Biochemist: What are we starting from?
The target, a bacterial DUF4160 domain-containing protein: MPTVFRHLGFRFFFYANEGTPREPVHIHVDSAEGEAKFWMQPVIHVAYNDGYSARTLRQLHEIVEANRNRIERAWYDFFGN
The starting antibody Fv: VH: QVQLVQSGAEVKKPGSSVKVSCKASGGIHGFDTLSWVRQAPGQGLEWMGWILFYPNFANYAQKFQGRVIITADESSNTAYMELNSLKSEDTAVYYCAKKDVGGSPSPPSGHGGSRLIWGQGTMVTVSS VL: DIVLTQTPLSLPVSLGDQASISCRSSQSLLDDEGDNALHWYLQKPGQSPKLLIYKASNRESGVPDRFSGSGSGTDFTLKISRVEAEDLGVYFCSQLRHGGTLTFGAGTKLELK

Predicted starting complex, target first:
Amino acid sequence: MPTVFRHLGFRFFFYANEGTPREPVHIHVDSAEGEAKFWMQPVIHVAYNDGYSARTLRQLHEIVEANRNRIERAWYDFFGN
Amino acid sequence: QVQLVQSGAEVKKPGSSVKVSCKASGGIHGFDTLSWVRQAPGQGLEWMGWILFYPNFANYAQKFQGRVIITADESSNTAYMELNSLKSEDTAVYYCAKKDVGGSPSPPSGHGGSRLIWGQGTMVTVSS
Amino acid sequence: DIVLTQTPLSLPVSLGDQASISCRSSQSLLDDEGDNALHWYLQKPGQSPKLLIYKASNRESGVPDRFSGSGSGTDFTLKISRVEAEDLGVYFCSQLRHGGTLTFGAGTKLELK
């Protein structure tokens, strides 16, 4: 599971074993508190949440927004489009 | 528990517009998505689009692009669907349906983001 | 775009019969968490849809155990082991895999012979 980056005790990563067809561009985030998934398109939004509060989800959304280009580049580099 | 309560039935003339409301009485998390789905008499379900309350973004089915406007007011926990240039083919029951991704999630294998909560439906009749 | 194809579109039964309804997806609904993003609803006349089965095989709370779901990837089945009068109505499969876009099958009407 390639880690894209870490920030404030959160790990932002992809699962390596995407099925066929591959899901739309997304990022997983885990920590001691929980796990969530964000779709990157059409705008960044929560796909699911396991354990995070609404306040933490808003914080995570801001981090994903700030790192959008980094995440999308890492996705296409790892999965080859 | 969240309940979705929709505005009452409407009778409209061709060429007019309708605006249907959907209020979430148990509250809305900004990251919930709310869809509008319609069902013509005797027909199946047809997805029209969805809205995020935060960051307040609407996405539309291609069929409805340019005729439908979906909006939301987070402070009142209410979403709206406005359909313009009504035709008789737009006669249907209009439903709102919400996906709850809140801050109190299920285990990873549970309901997490897979369950829809449905409003009671709003009948819109378009006739001359 | 994901297309869900239900068969049959009409399923006449006698009370007490077994019933089986198929839903085929144009694309795999298996997500990267290992879940099948396929759900089954029952809609009775004049009512909104009610969830029966989520993630292909999990019964929603309050749903009788005569309902079961199976399948993975592209092929899914809903079974009712012994049909009761309260089970009559239209059954829909649905999916939410792709960015919150909802897709529905055309529906299967379960009705008395």
């Amino acid at each position: 599971m390639p880690t894209v980056f870490r920030h404030l005790g959160f790990r932002f990563f992809f699962y390596a074993n995407e099925g066929t067809p591959r899901e739309p561009v997304h990022i997983h985030v885990d920590s001691a508190e929980g796990e969530a998934k964000f779709w990157m398109q059409p705008v960044i939004h929560v796909a699911y949440n396991d354990g995070y509060s609404a306040r933490t989800l808003r914080q995570l959304h801001e981090i994903v927004e700030a790192n959008r280009n980094r995440i999308e580049r890492a996705w296409y580099d790892f999965f080859g489009n | 528990q969240v309940q979705l309560v929709q505005s009452g039935a409407e009778v409209k003339k061709p060429g007019s517009s309708v605006k249907v409301s959907c209020k979430a009485s148990g509250g809305i998390h900004g990251f919930d998505t709310l869809s509008w789905v319609r069902q013509a008499p005797g027909q199946g379900l047809e997805w029209m689009g969805w809205i995020l309350f935060y960051p307040n973004f609407a996405n539309y089915a291609q069929k409805f692009q340019g005729r439908v406007i979906i909006t939301a007011d987070e402070s009142s926990n209410t979403a709206y669907m406005e359909l313009n240039s009504l035709k008789s083919e737009d006669t249907a029951v209009y439903y709102c349906a919400k996906k709850d991704v809140g801050g109190s999630p299920s285990p990873p294998s549970g309901h997490g983001g897979s369950r829809l909560i449905w409003g009671q439906g709003t009948m819109v009749t378009v006739s001359s | 775009d994901i297309v869900l194809t239900q068969t049959p579109l009409s399923l006449p039964v006698s009370l007490g019969d077994q019933a089986s309804i198929s839903c085929r997806s144009s694309q795999s609904l298996l997500d990267d968490e290992g879940d099948n993003a396929l759900h089954w609803y029952l809609q009775k006349p004049g009512q909104s849809p009610k969830l029966l089965i989520y993630k292909a095989s999990n019964r929603e709370s309050g749903v009788p155990d005569r309902f079961s779901g199976s399948g993975s990837g592209t092929d899914f089945t809903l079974k009712i082991s012994r049909v009761e009068a309260e089970d009559l109505g239209v059954y829909f499969c649905s999916q939410l895999r792709h960015g919150g876009t909802l897709t529905f099958g055309a529906g299967t009407k379960l009705e008395l012979k």

Structural biologist: Every structure and binding effect here comes from a model, with no experiment behind it. H: and L: mark the heavy and light chains, each numbered sequentially; unprefixed residues are the target's.

The heavy chain covers Pro42 through Asn49 and the helix carrying Leu57, Arg58 and His61. The light chain meets the loop around Glu23 and the neighboring strands.

Biochemist: The starting design is our template, the best so far. Suppose we change H:Lys99 to Val, H:Pro108 to His and L:Gln27 to Leu. H:Lys99 grazes Ala47, H:Pro108 has no steady contact, and L:Gln27 rests on Pro21.

Structural biologist: Predicted binding is about the same. L:Leu27 still rests on Pro21, H:His108 brushes Asp50, and H:Val99 has no stable partner, so little seems gained.

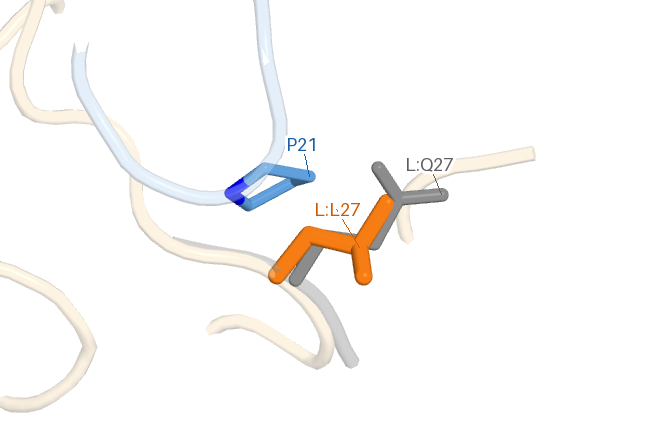
L:Gln27 to Leu beside Pro21, with the old side chain gray, the new one orange and target residues blue. These views use one predicted model apiece and draw its polar contacts as dashes; only those that persist from model to model count as bonds in the text.

Biochemist: What about H:Pro105 to His, in CDR-H3? The proline has no lasting target contact.

Structural biologist: The prediction hardly moves. Histidine finds no partner either, which probably explains it.

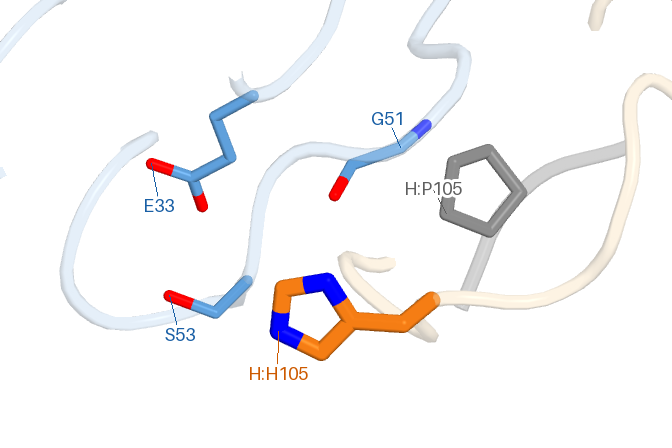
H:Pro105 to His near Glu33, Gly51 and Ser53, with the old binder overlaid on the new pose.

Biochemist: Take H:Gly102 to Pro, H:Ser106 to Gly and L:Ser28 to Ile. H:Gly102 hydrogen-bonds to Asn49 through its backbone, H:Ser106 grazes Asp50, and L:Ser28 grazes Thr20 and Pro21.

Structural biologist: Binding is expected to stay similar. H:Pro102 packs against Tyr48 and L:Ile28 against Thr20 and Pro21, but H:Phe31 leaves His61 and H:Trp50 leaves His45. Gains and losses may cancel.

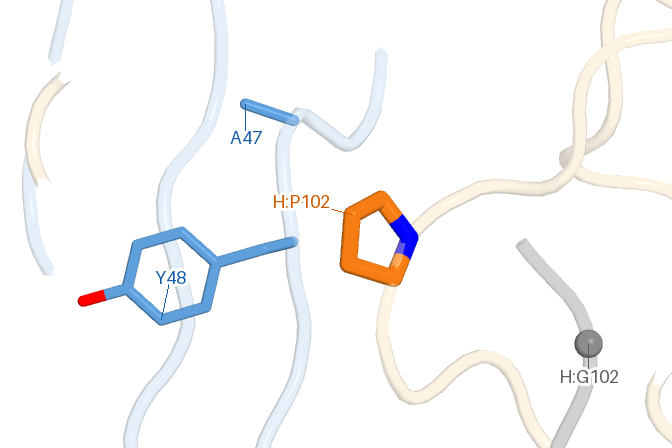
H:Gly102 to Pro near Ala47 and Tyr48, with the old binder overlaid on the new pose.

Biochemist: And H:Phe31 to Glu, H:Tyr54 to Lys and L:Asp32 to Ile?

Structural biologist: Both rings lie against Arg58 and His61, and H:Phe31 also covers Val46 and Leu57. L:Asp32, in CDR-L1, hydrogen-bonds to His26 and His28 and pairs with Lys37. This design is predicted to bind far more weakly, and it has no reliable placement on the target. Putting charges on a packing surface and a hydrocarbon in a polar site could both hurt.

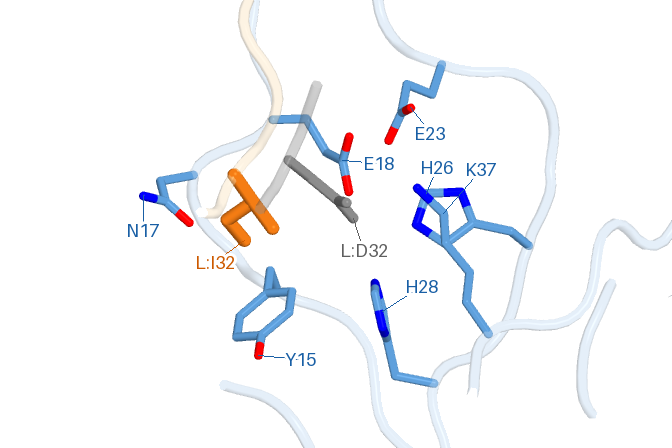
L:Asp32 to Ile near His26, His28 and Lys37, with the variant overlaid on the earlier pose.

Biochemist: How about L:Ser28 to Asn alone, where serine skims Thr20 and Pro21?

Structural biologist: No real difference is predicted. Asparagine skims the same residues, suggesting a tolerant edge position.

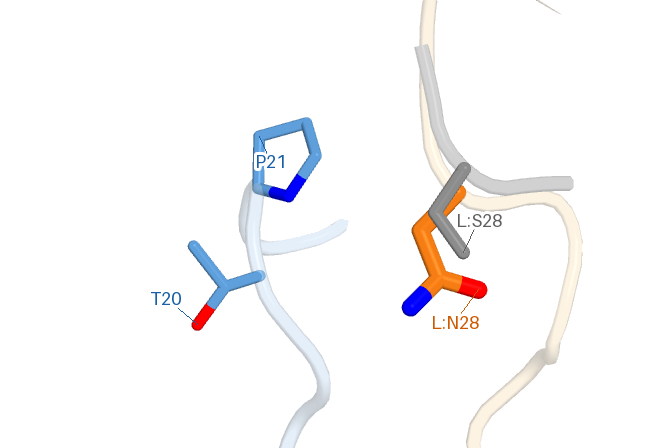
L:Ser28 to Asn beside Thr20 and Pro21.

Biochemist: In CDR-H2, H:Phe57 sits against Pro42 and Val43. What if we change H:Phe57 to Met?

Structural biologist: That is predicted to bind more weakly. Methionine keeps both partners, but contacts shift elsewhere: H:Phe31 stops packing against Val46 and Leu57, and H:Tyr54 leaves Arg58. A rigid ring may seat the heavy chain better than a flexible side chain.

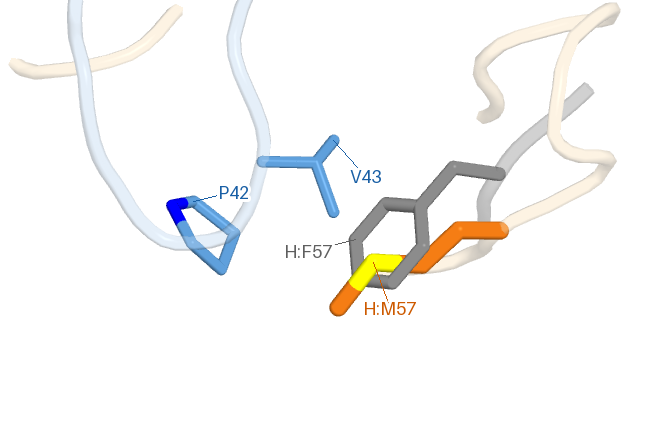
H:Phe57 to Met beside Pro42 and Val43.

Biochemist: Consider L:His98 to Asn, in CDR-L3, where histidine leans on Pro24.

Structural biologist: It is predicted to bind more tightly and becomes the template. Asparagine still leans on Pro24, and H:Pro55 now reaches Val43, though L:Glu33 nears the like-charged Glu35. The contacts offer no clear explanation.

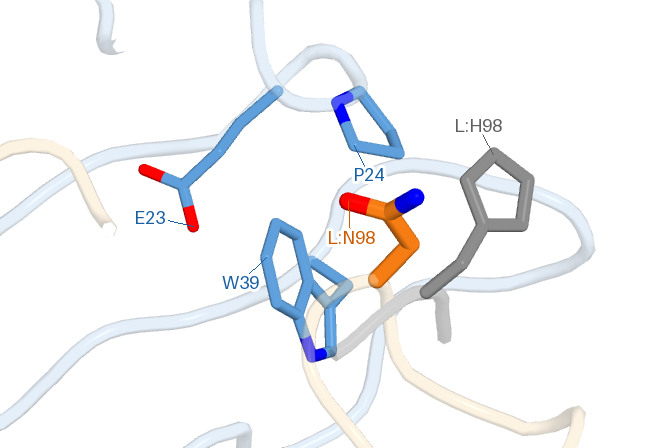
L:His98 to Asn near Glu23, Pro24 and Trp39.

Biochemist: From there, take H:Pro55 to Glu, H:Gly113 to Val and L:Asp31 to His. Besides that proline's Val43 contact, H:Gly113 grazes Ala47, and L:Asp31 grazes Glu23 and Lys37.

Structural biologist: The model has it binding far more weakly. L:His31 hydrogen-bonds to Glu23 and H:Val113 makes no steady contact, while H:Glu55 gives up Val43 and approaches Glu65. Repulsion between those acids is a plausible cause, though not an isolated one.

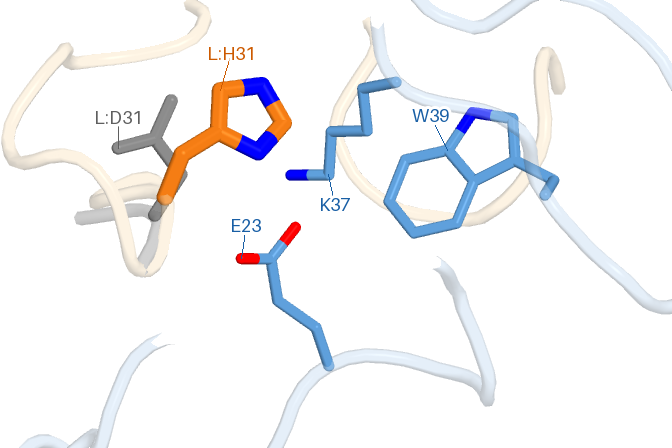
L:Asp31 to His near Glu23, Lys37 and Trp39.

Biochemist: What of H:Gly102 to Ala? In this template, glycine only brushes Asn49 and Leu57.

Structural biologist: Predicted binding is essentially unchanged. Alanine brushes those and Ala54, so a methyl group apparently fits without contributing much.

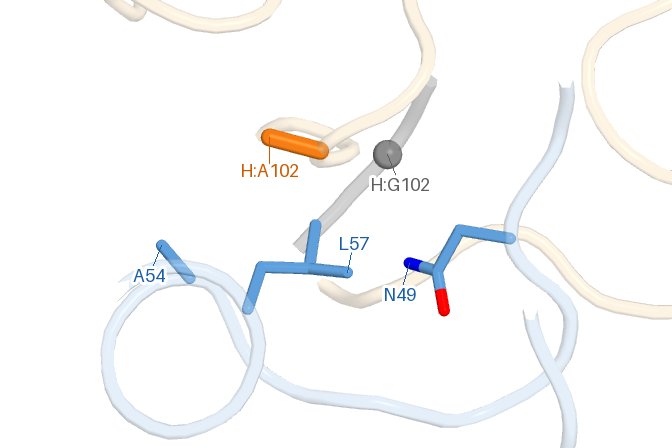
H:Gly102 to Ala near Asn49, Ala54 and Leu57.

Biochemist: And H:Gly102 to Ala together with H:Ser106 to Ala and L:Asp31 to Glu? H:Ser106 has no regular partner here, and L:Asp31 lies lightly against Glu23 and Lys37.

Structural biologist: This combination is predicted to bind more weakly. H:Ala102 packs against Ala54, H:Ala106 stays free, and L:Glu31 presses against Glu23. Since H:Ala102 alone makes little difference, crowding acids together is the likelier problem.

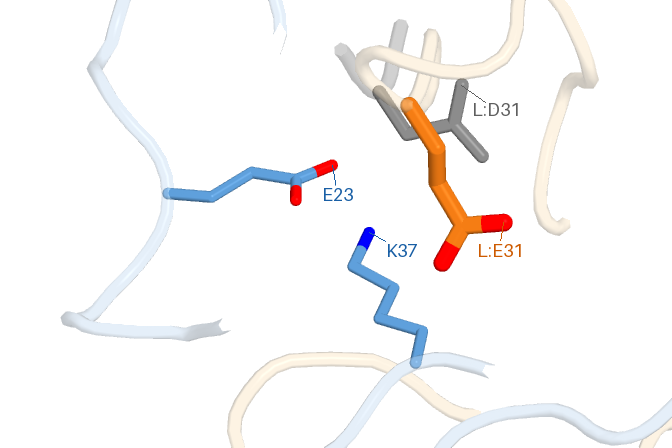
L:Asp31 to Glu beside Glu23 and Lys37.

Biochemist: L:Arg97 hydrogen-bonds to the backbone of Pro21. What does L:Arg97 to Leu do?

Structural biologist: The design is expected to bind more weakly. Leucine cannot donate that bond and merely grazes Trp39, and H:Val101 loses its bond to Asn49. Arginine's reach and positive charge probably suit this acidic loop.

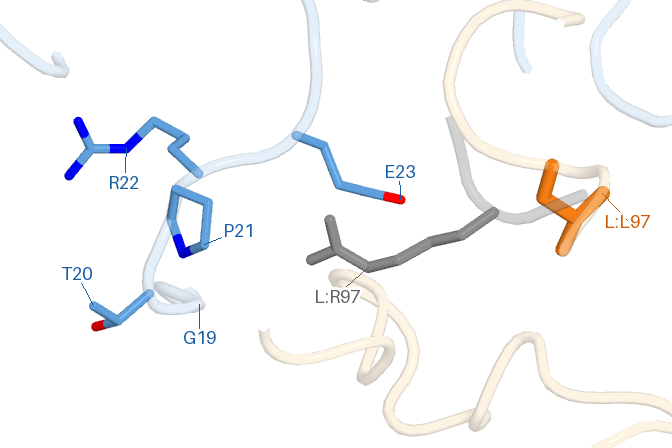
L:Arg97 to Leu beside the loop from Gly19 to Glu23.

Biochemist: Suppose we combine H:Leu52 to Tyr, H:Pro55 to Lys and L:Gly99 to Gln. The old residues meet His45, Val43 and, faintly, Trp39, respectively.

Structural biologist: The result is predicted to bind more tightly, making it the new template. H:Tyr52 keeps His45 and hydrogen-bonds to His61. H:Lys55 keeps Val43 and forms a salt bridge with Glu65. L:Gln99 lies against Pro24 and Trp39 and bonds to the Gln41 backbone. Each adds a polar interaction, so credit cannot be divided, but a lysine suiting Glu65 fits the suspected repulsion with glutamate.

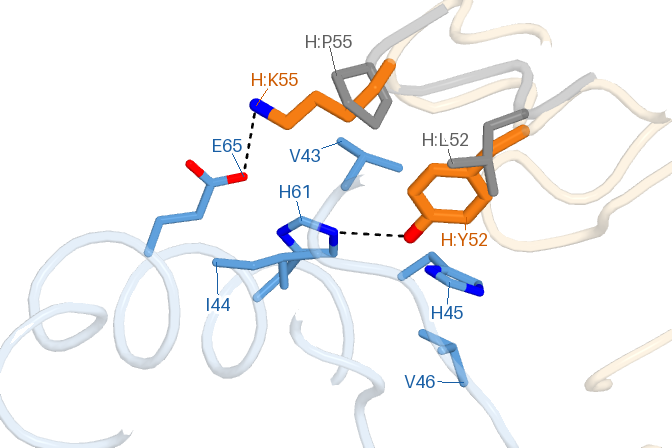
H:Leu52 to Tyr and H:Pro55 to Lys near Val43, His45, His61 and Glu65.

Biochemist: What about L:Glu33 to Arg, L:Arg97 to Leu and L:Gln99 to Phe? The latter two have those backbone bonds, while L:Glu33 touches Tyr15, His28 and Tyr48, close to Glu35.

Structural biologist: Computed binding comes out about even, so the template stays. L:Arg33 pairs with Asp50, and L:Phe99 spreads over Pro24, Trp39, Gln41, Pro42 and His45. These gains may offset the bonds lost to Pro21 and Gln41.

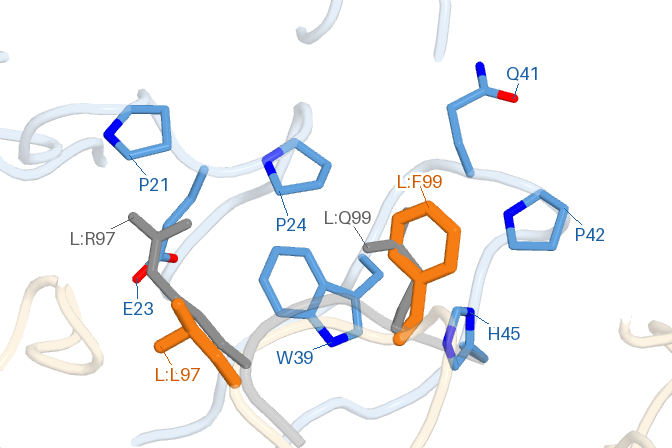
L:Gln99 to Phe and L:Arg97 to Leu near Pro21, Pro24, Trp39 and His45.

Biochemist: Back at the Pro42 and Val43 contact, how does H:Phe57 to Val fare?

Structural biologist: It is predicted to bind more weakly. Valine reaches only Val43, which H:Lys55 now leaves. Taken with methionine, this suggests that the patch prefers a broad ring to just any hydrophobic group.

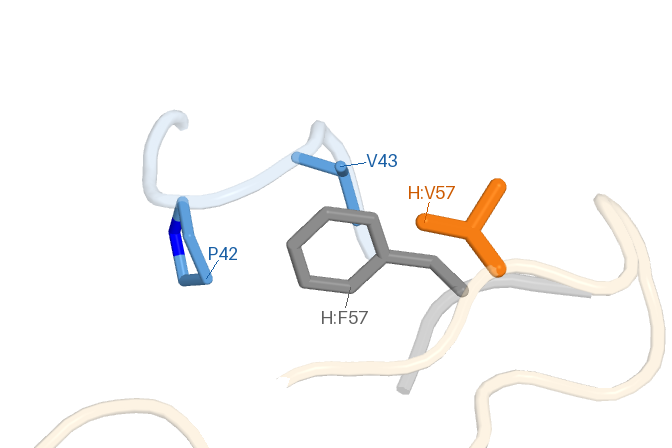
H:Phe57 to Val beside Pro42 and Val43.

Biochemist: Take H:Phe31 to Leu, H:Tyr52 to Val and L:Asp32 to Asn. H:Phe31 covers Val46 and the helix, H:Tyr52 meets His45 and His61, and L:Asp32 holds His26, His28 and Lys37.

Structural biologist: The prediction is that it binds far more weakly. H:Leu31 keeps much of the packing but loses Ala54 and Arg58, and H:Val52 cannot bond to His61. L:Asn32 stays on Glu23 but loses both histidines and Lys37. Although similar in shape, a neutral amide probably cannot replace the carboxylate, but the other changes may share the blame.

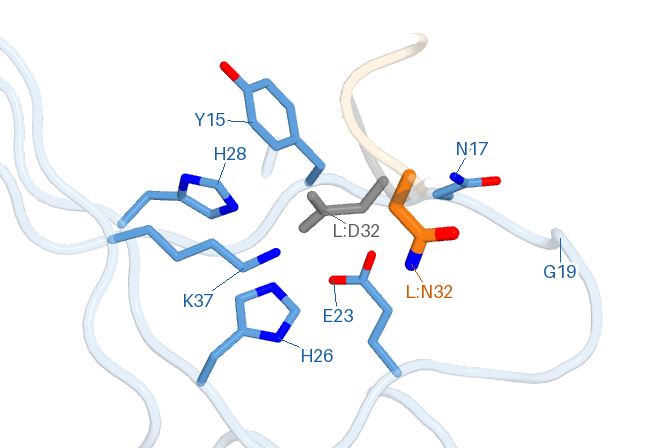
L:Asp32 to Asn near Glu23, His26, His28 and Lys37.

Biochemist: And H:Val101 to Ile, H:Pro105 to Ser and L:Glu33 to Arg? H:Val101 sits on Val46, H:Pro105 is free, and L:Glu33 lies by Tyr15, His28, Tyr48 and Glu35.

Structural biologist: This design is predicted to bind more tightly and takes over as the template. H:Ile101 keeps Val46 and pairs its backbone with that of Asn49, while H:Gly103 does likewise with Asn49 and Gly51. H:Ser105 stays free. L:Arg33 retains both tyrosines and removes the like-charge contact with Glu35. Better loop pairing and charge relief could both contribute.

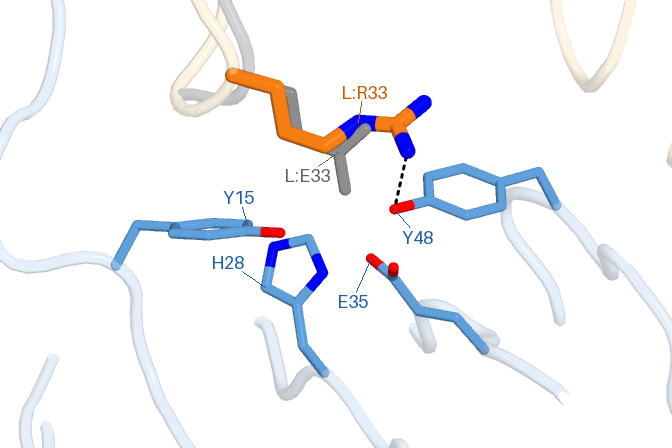
L:Glu33 to Arg near Tyr15, His28, Glu35 and Tyr48.

Biochemist: What happens with H:Phe57 to Ser, H:Ile101 to Met and L:Asp31 to Phe? H:Phe57 covers Pro42 and Val43, H:Ile101 holds Val46 and Asn49, and L:Asp31 is near Glu23.

Structural biologist: Together they are expected to bind more weakly. L:Phe31 packs against Glu23, but H:Ser57 loses Pro42. H:Met101 touches Val46 and Ala47, yet the backbone pairing with Asn49 and Gly51 disappears. The missing ring and loosened loop are both plausible causes.

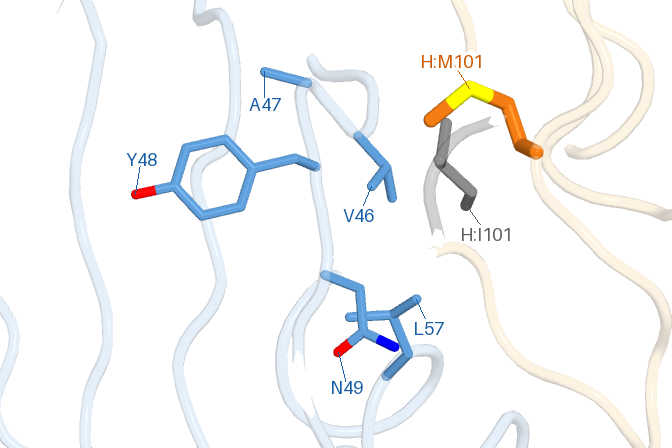
H:Ile101 to Met near Val46, Ala47 and Asn49.

Biochemist: And H:Pro108 to Ser, where proline has no persistent contact?

Structural biologist: Predicted binding stays about level. Serine only brushes Asp50, so this stretch of CDR-H3 seems peripheral.

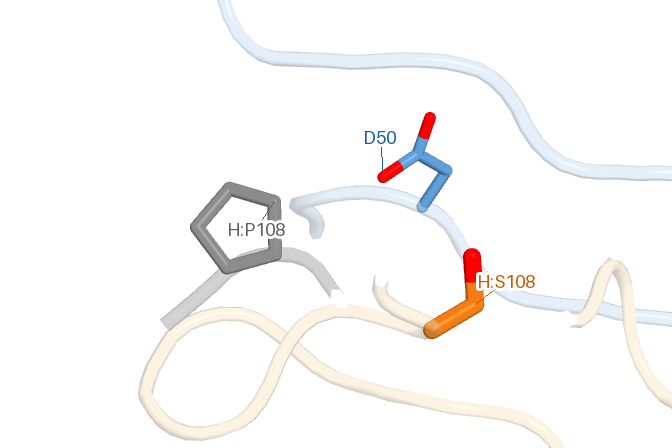
H:Pro108 to Ser near Asp50, with the old binder overlaid on the new pose.

Biochemist: Which design is best overall?

Structural biologist: The current template, carrying H:Tyr52, H:Lys55, H:Ile101, H:Ser105, L:Arg33, L:Asn98 and L:Gln99. Its interface is modelled with confidence, and it is predicted to bind far more tightly than the starting design.
Its sequence: VH: QVQLVQSGAEVKKPGSSVKVSCKASGGIHGFDTLSWVRQAPGQGLEWMGWIYFYKNFANYAQKFQGRVIITADESSNTAYMELNSLKSEDTAVYYCAKKDIGGSSSPPSGHGGSRLIWGQGTMVTVSS VL: DIVLTQTPLSLPVSLGDQASISCRSSQSLLDDRGDNALHWYLQKPGQSPKLLIYKASNRESGVPDRFSGSGSGTDFTLKISRVEAEDLGVYFCSQLRNQGTLTFGAGTKLELK

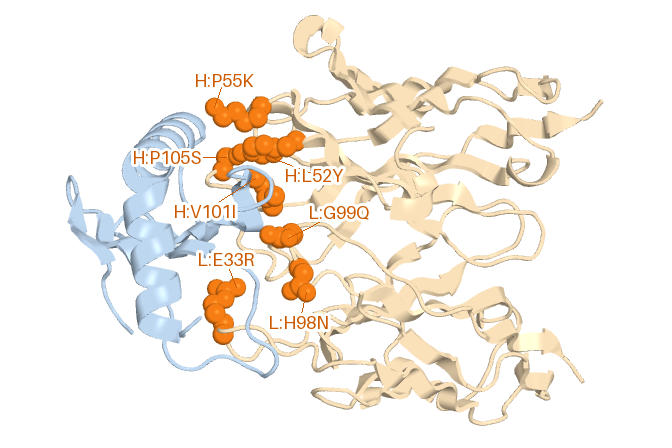
The final complex, with the target pale blue, the binder pale orange and the changed side chains as orange spheres.

Biochemist: So what does this target want from a binder?

Structural biologist: The predictions favor aromatic cover for Pro42 and Val43, from H:Phe57, and for His45, Val46 and the helix, from H:Phe31, H:Trp50, H:Tyr52 and H:Tyr54. They favor a branched hydrophobic residue at H:101, with CDR-H3 pairing backbone to backbone with Asn49 and Gly51.

Polar groups should match their partners: L:Asp32 at His26, His28 and Lys37, L:Arg97 at the Pro21 backbone, H:Lys55 at Glu65, H:Tyr52 at His61 and L:Gln99 at the Gln41 backbone. L:Asn98 suits the spot by Pro24, and L:Arg33 appears to suit Tyr15 and Tyr48. Only H:Phe57, L:Arg97 and L:Asn98 are supported by single changes; the rest is inferred from contacts and combinations.

Expect little from H:105, H:108 or L:28. Avoid stripping away the rings, neutralizing L:Asp32, or pushing acidic side chains toward Glu23 and Glu65.